Q: Which surface of the target does this antibody Fv cover?

A: The target is a STAS/SEC14 domain-containing protein from Thalassotalea euphylliae, and the binder covers its C-terminal helix and neighbouring strands. Every structure and outcome here is a prediction, with no measurement behind it.

Q: These are the sequences.

Target: MNIHGECEVNRQGNMLFGTLIGSFNEDGITLYIQQMREQVEGYNGQPFVVLVDLTRVEGGTPEAYQILDNYNRWLATQSIAAKALLYDSAVQPDILFSRSPSLDLQNTKIFTDRVEAIAWLHQQLDSAILNKQ

Starting design: VH: EVQLVESGAEVVKPGASVKMSCKASGYTFTDYLMHWIKQTPGQGLEWIGAIYPYSGSASYTQKFKVKATLTSDKSSSTAYMQLSSLTSEDSAVYFCARFEFEDGEYKAYWGQGTSVTVSS VL: DIVMTQSPASLTVSLGQRATISCRASKSLLYRGVNRLHWYQQRPGQPPKLLIYLASNLASGVPARFNGSGSGTDFTLNIHPVEEEDAATYYCQHDLNLPFTFGSGTKLEIK

Backbone model:
């Protein structure tokens, strides 16, 4: 096992946080996805939202992007109400959507301001809870 | 029971700074944004900005980006706002507030307000 | 920024009658089937109190004589029958995106 890239996964109530740092290989992205799956399954069908901090990501191998796309296809079948992707502003996110097209199966939006992303995610969670009632 | 308790009224001179507090209880302080709202007679309610205590990240309206600084202390469940370079236009009541779904419905909790009077 | 326009600025209503307050947003507040518009009541010396959330939902503990309606850009708060305790200033507010903005307020007086 030769892990490239650093990741952190944290949960605060119905908000799940992912942080990706550096360049990812297959083993690196698999570690991230394993941690995310555990948290997602813990919601047990309850609505949740995700913030992914991509401000320090540098890229990944083609194999890592394939694994990420399979994960995003699975994630789209879960009770995810919204996903915010946080960038530091100068990087175009088109490459991520091109390499993981299954992101289009989710309510996904890009932000450069963390508080704005969190406010939007809470709004989407509120709407999902209200609509489910 | 959710409560937001703000610090007491301030009378300050032009050019000074003031730092007010908002102590939260009855919920997990780090889970929710803390908002700050200014109220002046005749101008009504203005949103200043918000802080996410979990990360310490803050966002402001353009009007308040230089005027206001939002911070928080997780260990005391307290949010702070500092206003700098005070003028008479900063005389107002300042509220902290939390707006989020809780127990299946939308909730709005407001502090009692901190009155700031800028007087020469 | 989304501009919230309230009318009237002030309103005098006889006890037991209907008060109607309008709020118009400069941009639709309808997002994915939900109107991101809230109504607050503020009595002198008190913080605002939530009355109606998401355009038409009555907040806990608020009397049924308060009713919110509308969608998109045009919203209405109705109070019927008006009671003496309803003398206050009423604000609409959106939270569709940052910054949140408020209407200029409507002062309700009872005669």
């Amino acid at each position: 096992m030769n892990i490239h890239g650093e990741c952190e996964v944290n949960r605060q109530g119905n908000m799940l946080f992912g942080t990706l740092i550096g360049s990812f290989n297959e083993d690196g992205i698999t570690l991230y996805i394993q941690q995310m799956r555990e948290q997602v399954e813990g919601y047990n069908g309850q609505p949740f939202v995700v913030l992914v901090d991509l401000t320090r990501v540098e890229g990944g191998t083609p194999e890592a992007y394939q694994i990420l796309d399979n994960y995003n296809r699975w994630l789209a079948t879960q009770s995810i109400a919204a996903k915010a992707l946080l960038y530091d502003s100068a990087v175009q996110p088109d490459i991520l959507f091109s390499r993981s097209p299954s992101l289009d199966l989710q309510n996904t939006k890009i932000f450069t301001d963390r508080v704005e992303a969190i406010a939007w995610l809470h709004q989407q969670l509120d709407s999902a809870i209200l609509n489910k009632q | 029971e959710v409560q937001l308790v703000e610090s007491g009224a301030e009378v300050v001179k032009p050019g000074a700074s003031v730092k007010m507090s908002c102590k939260a209880s009855g919920y997990t302080f780090t889970d929710y944004l803390m908002h700050w709202i200014k109220q002046t007679p005749g101008q009504g309610l203005e949103w200043i900005g918000a802080i996410y205590p979990y990360s310490g990240s803050a966002s402001y309206t353009q009007k308040f980006k230089v005027k206001a600084t939002l911070t928080s202390d997780k260990s005391s469940s307290t949010a702070y706002m500092q206003l700098s370079s005070l003028t008479s236009e900063d005389s107002a009541v300042y509220f902290c507030a939390r707006f989020e779904f809780e127990d299946g419905e939308y909730k709005a909790y407001w502090g009692q307000g901190t009155s700031v009077t800028v007087s020469s | 920024d989304i501009v919230m326009t309230q009318s009237p600025a002030s309103l005098t209503v006889s006890l037991g009658q209907r008060a109607t307050i309008s709020c118009r947003a400069s941009k639709s507040l309808l997002y994915r089937g939900v109107n991101r518009l809230h109504w607050y009541q503020q009595r002198p010396g008190q913080p605002p109190k939530l009355l109606i959330y998401l355009a038409s939902n009555l907040a806990s503990g608020v009397p049924a004589r308060f009713n919110g309606s509308g969608s998109g850009t045009d919203f209405t708060l109705n109070i019927h029958p008006v009671e003496e305790e309803d003398a206050a200033t009423y604000y609409c507010q959106h939270d569709l995106n940052l910054p949140f903005t408020f209407g200029s307020g409507t002062k309700l007086e009872i005669k």

How are residues named?

A: Numbering is sequential along each chain. Binder residues carry HC or LC, for heavy or light chain, and the rest are the target's. Each variant is built on the baseline, the best design so far.

Q: HC F101 rests on D126, I129 and L130, and the HC G104 backbone hydrogen-bonds to Q133. HC F101K with HC G104N would impair recognition. True?

A: Not true; predicted recognition improves, and this becomes the baseline. HC K101 touches D126 and I129, adding a backbone hydrogen bond to D126. HC N104 only grazes I129 and L130, while LC Y31 gains a bond to N107. Lysine may suit the acidic neighbourhood, though neither change is isolated.

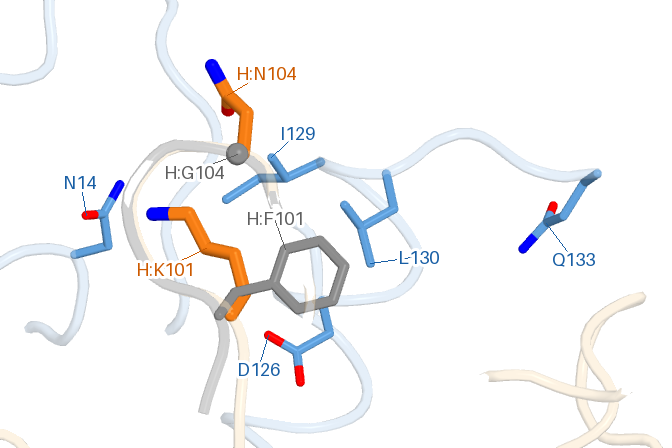
HC F101K and HC G104N near D126, I129, L130 and Q133, with old side chains gray, new ones orange and target residues blue. Only one of the repeated predictions is pictured each time, with dashes for its possible hydrogen bonds; the text follows the consensus of the predictions, so the two can differ.

Q: LC V34 touches S127, and LC L54 brushes L130. Characterise the outcome of LC V34F with LC L54Y.

A: Greatly impaired binding is predicted, with no reliable placement on the target. The added rings may crowd the helix end.

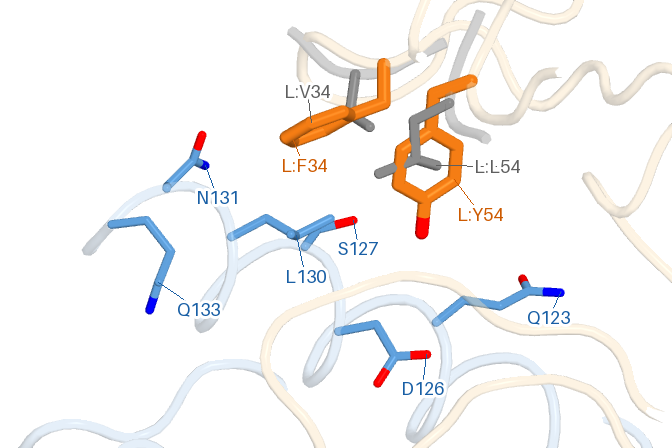
LC V34F and LC L54Y near D126, S127 and L130.

Q: HC Y54 lies against Q12 and F17, and HC S55 just reaches R114. How would you describe the impact of HC Y54F with HC S55D?

A: Negligible, by prediction, so the baseline stays. HC D55 forms a salt bridge with R114, while HC F54 keeps Q12 but loses F17. Gain and loss may cancel.

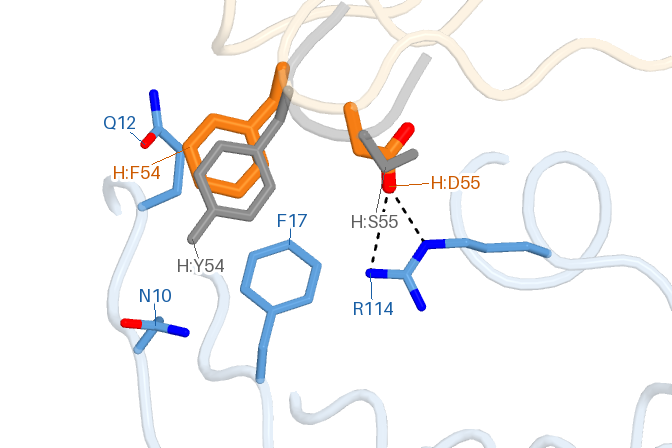
HC Y54F and HC S55D near Q12, F17 and R114.

Q: Besides that HC Y54 contact, the LC D95 backbone hydrogen-bonds to Q123. How should HC Y54G with LC D95L rank?

A: Below the baseline in predicted binding. The binder sits differently, with HC G54 making no lasting contact and LC L95 grazing D104. Losing the ring may remove an anchor, or leucine may disturb its loop.

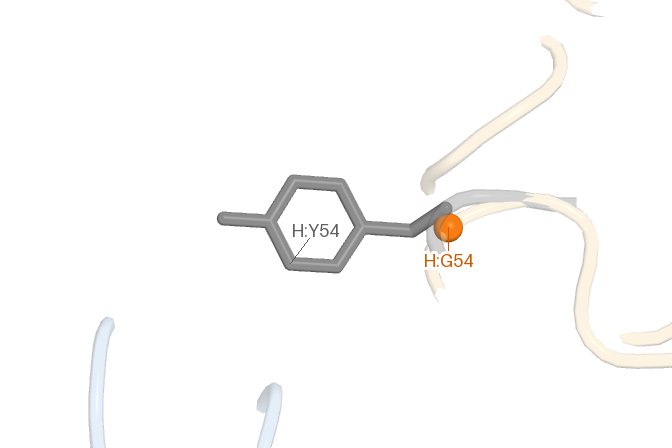
HC Y54G with the designs overlaid and no target residue close enough to draw.

Q: HC S55 skims R114, and LC D95 bonds to Q123. Indicate whether HC S55N with LC D95G raises, lowers or preserves binding.

A: It lowers predicted binding sharply, leaving no dependable pose. The aspartate side chain may support the loop shape that presents its backbone to Q123, though HC N55 could also contribute.

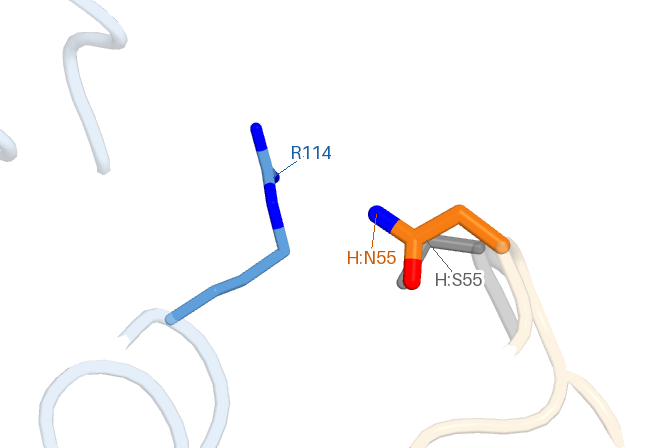
HC S55N near R114, with the designs overlaid.

Q: LC Y31 bonds to N107 and lies against W120 and Q124, while HC Y54 covers Q12 and F17. Rate HC Y54F with LC Y31S: helps, hurts or neutral?

A: It hurts predicted binding. LC S31 bonds to Q124, which LC R32 now touches, but loses N107 and W120. HC F54 keeps only Q12. Serine is probably too short to span this patch.

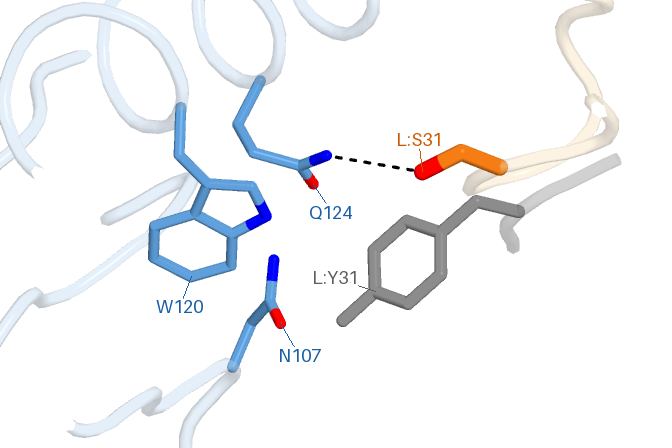
LC Y31S near N107, W120 and Q124.

Q: HC K101 contacts D126 and I129, and LC V34 touches S127. HC K101Y with LC V34S would impair recognition. True?

A: True; predicted recognition falls steeply, and no convincing complex emerges. Losing the positive charge near D126 or the valine's packing could be responsible.

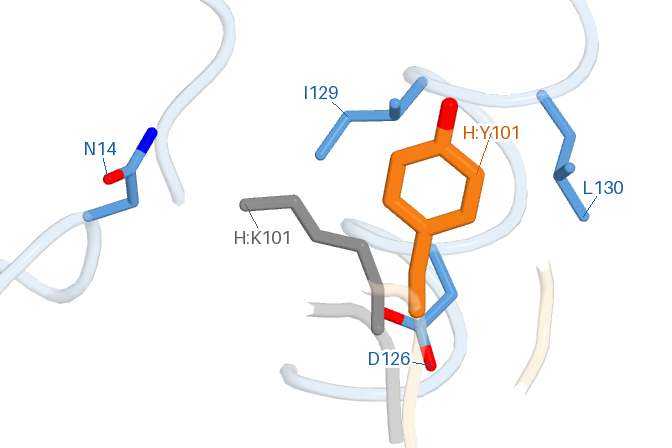
HC K101Y near D126, I129 and L130.

Q: Back at HC Y54, on Q12 and F17, and LC Y31, on N107, W120 and Q124, characterise HC Y54F with LC Y31I.

A: Severely impaired binding is expected, with the pose uncertain. The same heavy-chain change does less harm alongside serine, which points to isoleucine, perhaps because it is branched and cannot hydrogen-bond through its side chain.

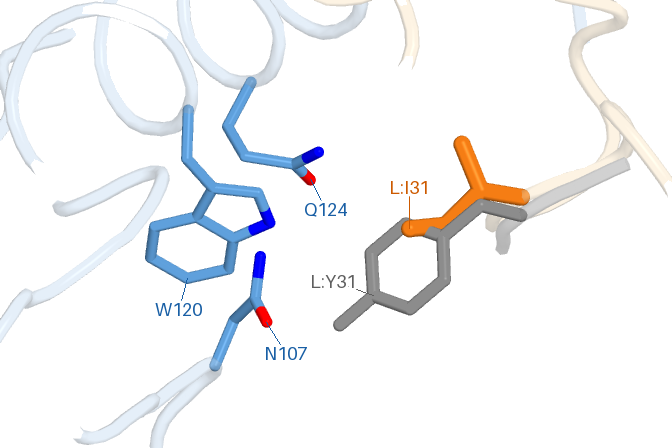
LC Y31I near N107, W120 and Q124, with the designs overlaid.

Q: HC Y52 sits on F17 and I118, and HC S57 touches R114. What is the impact of HC Y52K with HC S57P?

A: Strongly negative, most likely, as no trustworthy pose is predicted. Lysine brings charge to a hydrophobic patch near an arginine, and proline may distort the loop.

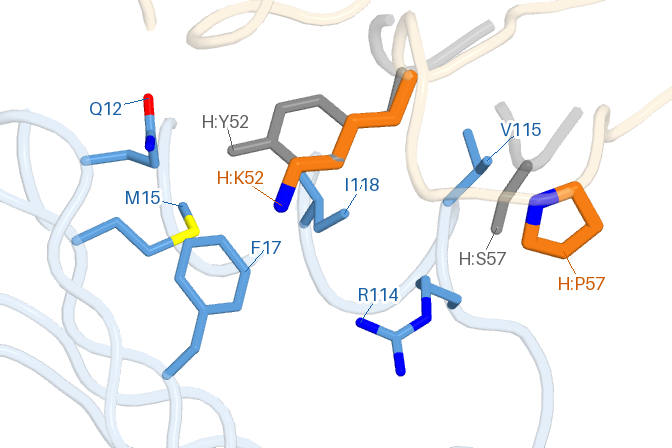
HC Y52K and HC S57P near F17, R114 and I118, with the designs overlaid.

Q: HC S55 borders R114, and LC Y31 spans N107, W120 and Q124. Where does HC S55L with LC Y31Q rank?

A: Far below the baseline, by prediction. The binder relocates, putting HC L55 against W74 and bonding LC Q31 to D104. These contacts belong to another pose and do not explain why the original is lost.

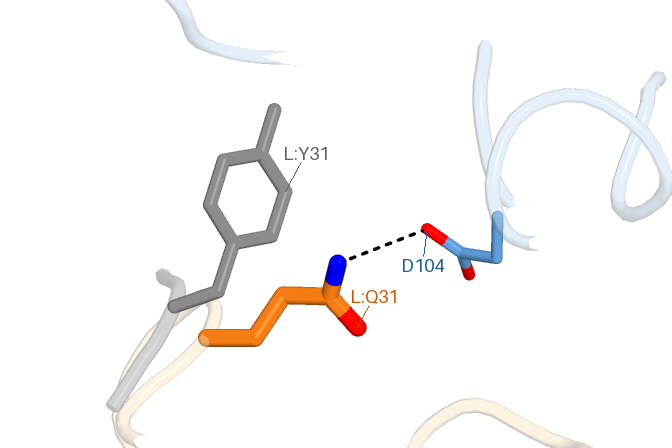
LC Y31Q near D104, with the designs overlaid.

Q: HC Y32 grazes H122, and LC Y31 holds the same patch. Does HC Y32I with LC Y31E raise, lower or preserve binding?

A: It preserves predicted binding, and the baseline stands. HC I32 still grazes H122, while LC E31 hydrogen-bonds to W120 and Q124. Those bonds may compensate for the ring, though polarity alone cannot explain this, given the glutamine variant.

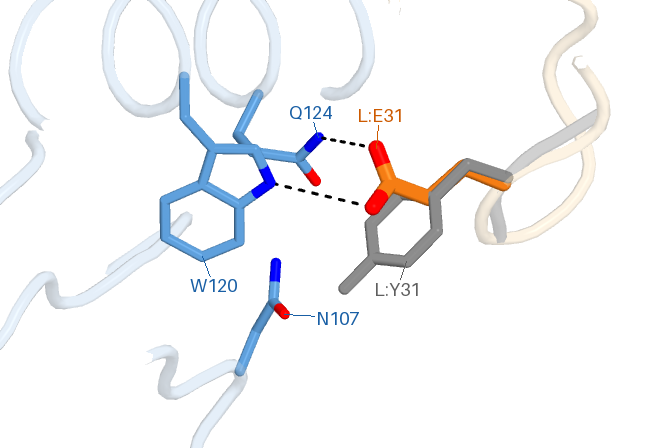
LC Y31E near N107, W120 and Q124.

Q: HC S57 meets R114, and LC F100 brushes Q123. Rate HC S57Q with LC F100S.

A: It hurts predicted binding badly, and the binder finds no clear position. Glutamine may crowd R114, or the phenylalanine may support the pairing of the antibody chains.

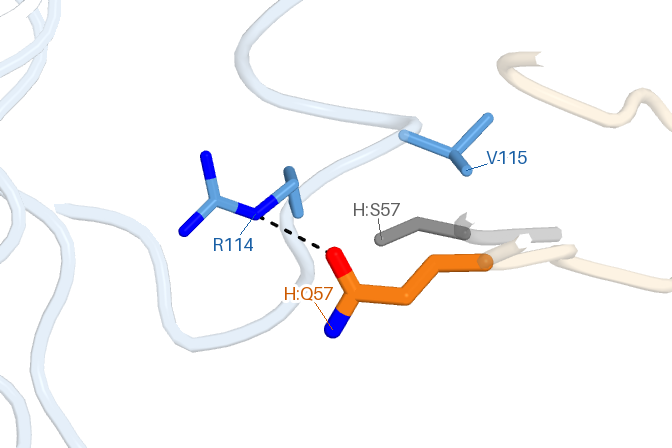
HC S57Q near R114 and V115.

Q: LC D95 bonds to Q123, and LC L98 nestles against V115, E116 and A119. LC D95Q with LC L98N would impair recognition. True?

A: True; predicted recognition drops greatly, without a credible pose. Asparagine probably suits the nonpolar V115 and A119 poorly, and the loop again loses its aspartate.

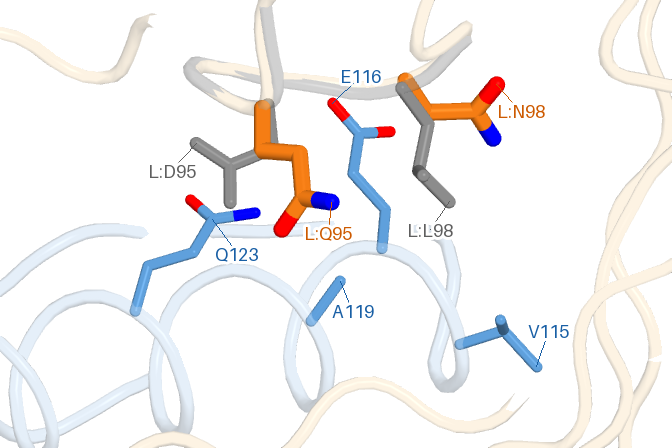
LC D95Q and LC L98N near V115, E116, A119 and Q123, with the designs overlaid.

Q: With HC S55 at the edge of R114 and LC L98 on V115, E116 and A119, characterise HC S55D with LC L98F.

A: Improved binding is predicted, and both changes enter the baseline. HC D55 forms a salt bridge with R114. LC F98 keeps leucine's contacts and adds a backbone hydrogen bond to E116. HC N104 bonds to Q133, HC S57 leaves R114, and LC Y31 trades N107 and Q124 for a bond to W120. Charge pairing and fuller packing may both contribute.

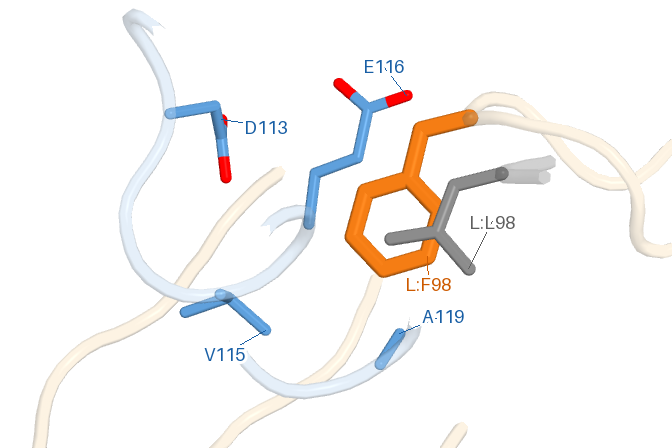
LC L98F near V115, E116 and A119.

Q: HC D31 hydrogen-bonds to Q12, and HC L33 fits against V115, I118 and A119. How would you describe the impact of HC D31F with HC L33F?

A: Very negative, the predictions suggest. HC F31 touches Q12 and G13 without the bond, while HC F33 keeps leucine's partners. HC Y52 shifts from F17 to H122, and LC R36 bonds to S127, but HC S59 and HC N104 lose their bonds to D113 and Q133. The extra bulk seems to displace neighbouring contacts.

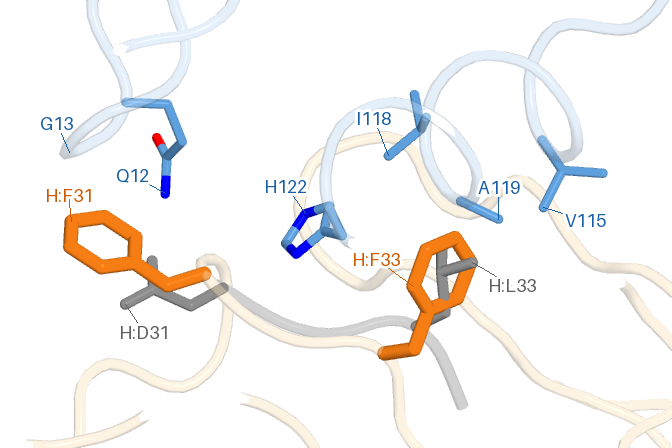
HC D31F and HC L33F near Q12, V115, I118 and A119.

Q: HC Y54 rests on Q12 and F17, and HC N104 bonds to Q133. How should HC Y54F with HC N104G rank?

A: Level with the baseline in predicted binding, so neither is kept. HC F54 retains both partners, HC G104 skims L130 and Q133, and HC K101 gains a bond to the D126 backbone. The hydroxyl and the Q133 bond appear dispensable here.

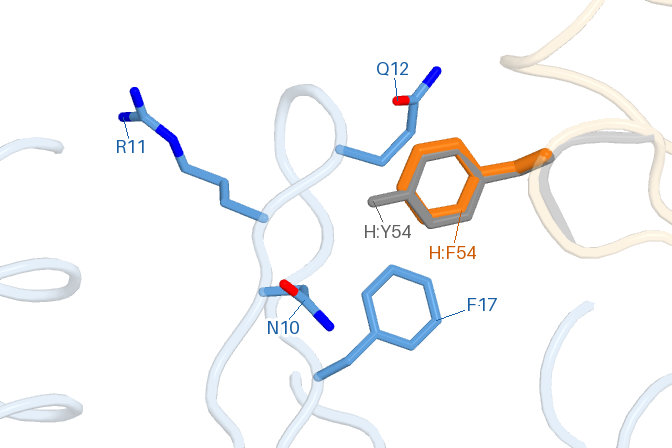
HC Y54F near Q12 and F17.

Q: HC Y32 brushes H122, while HC S59 bonds to D113 and touches V115. Does HC Y32L with HC S59E raise, lower or preserve binding?

A: It lowers predicted binding greatly. The pose changes, and neither new residue holds a contact. Repulsion between glutamate and D113 is a plausible cause, though not isolated.

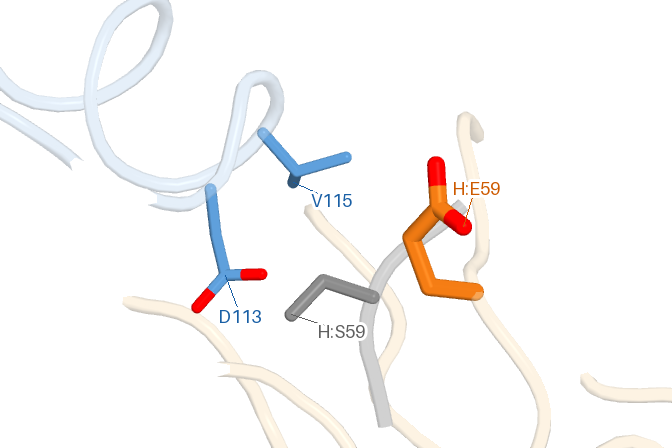
HC S59E near D113 and V115.

Q: Which design is best overall?

A: The one carrying HC S55D, HC F101K, HC G104N and LC L98F. Its predicted binding is far better than the start's, with a confidently modelled interface.

Final design: VH: EVQLVESGAEVVKPGASVKMSCKASGYTFTDYLMHWIKQTPGQGLEWIGAIYPYDGSASYTQKFKVKATLTSDKSSSTAYMQLSSLTSEDSAVYFCARFEKEDNEYKAYWGQGTSVTVSS VL: DIVMTQSPASLTVSLGQRATISCRASKSLLYRGVNRLHWYQQRPGQPPKLLIYLASNLASGVPARFNGSGSGTDFTLNIHPVEEEDAATYYCQHDLNFPFTFGSGTKLEIK

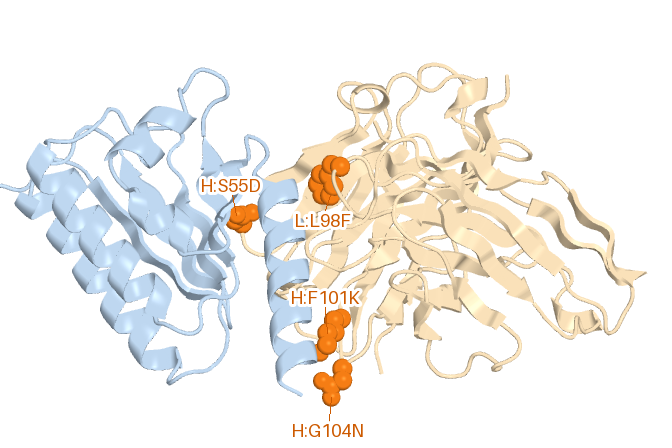
The final complex, with the target pale blue, the binder pale orange and side chains that differ from the start as orange spheres.

Q: What does this target want from a binder?

A: The predictions favor a hydrophobic centre, with HC L33 and LC F98 over V115 and A119, and rings at HC 52 and HC 54 against F17. Around it, they favor aspartate at HC 55 for R114, lysine at HC 101 near D126, and hydrogen bonds from HC D31 to Q12, HC S59 to D113 and the LC D95 backbone to Q123. LC 31 does best with tyrosine or glutamate reaching W120, while HC 104 seems more forgiving.

Since the changes come in pairs, individual blame is uncertain. Still, the predictions disfavor added bulk at HC 33 or LC 34, polar residues on the hydrophobic centre, an acid facing D113, and replacing LC D95 or HC S57.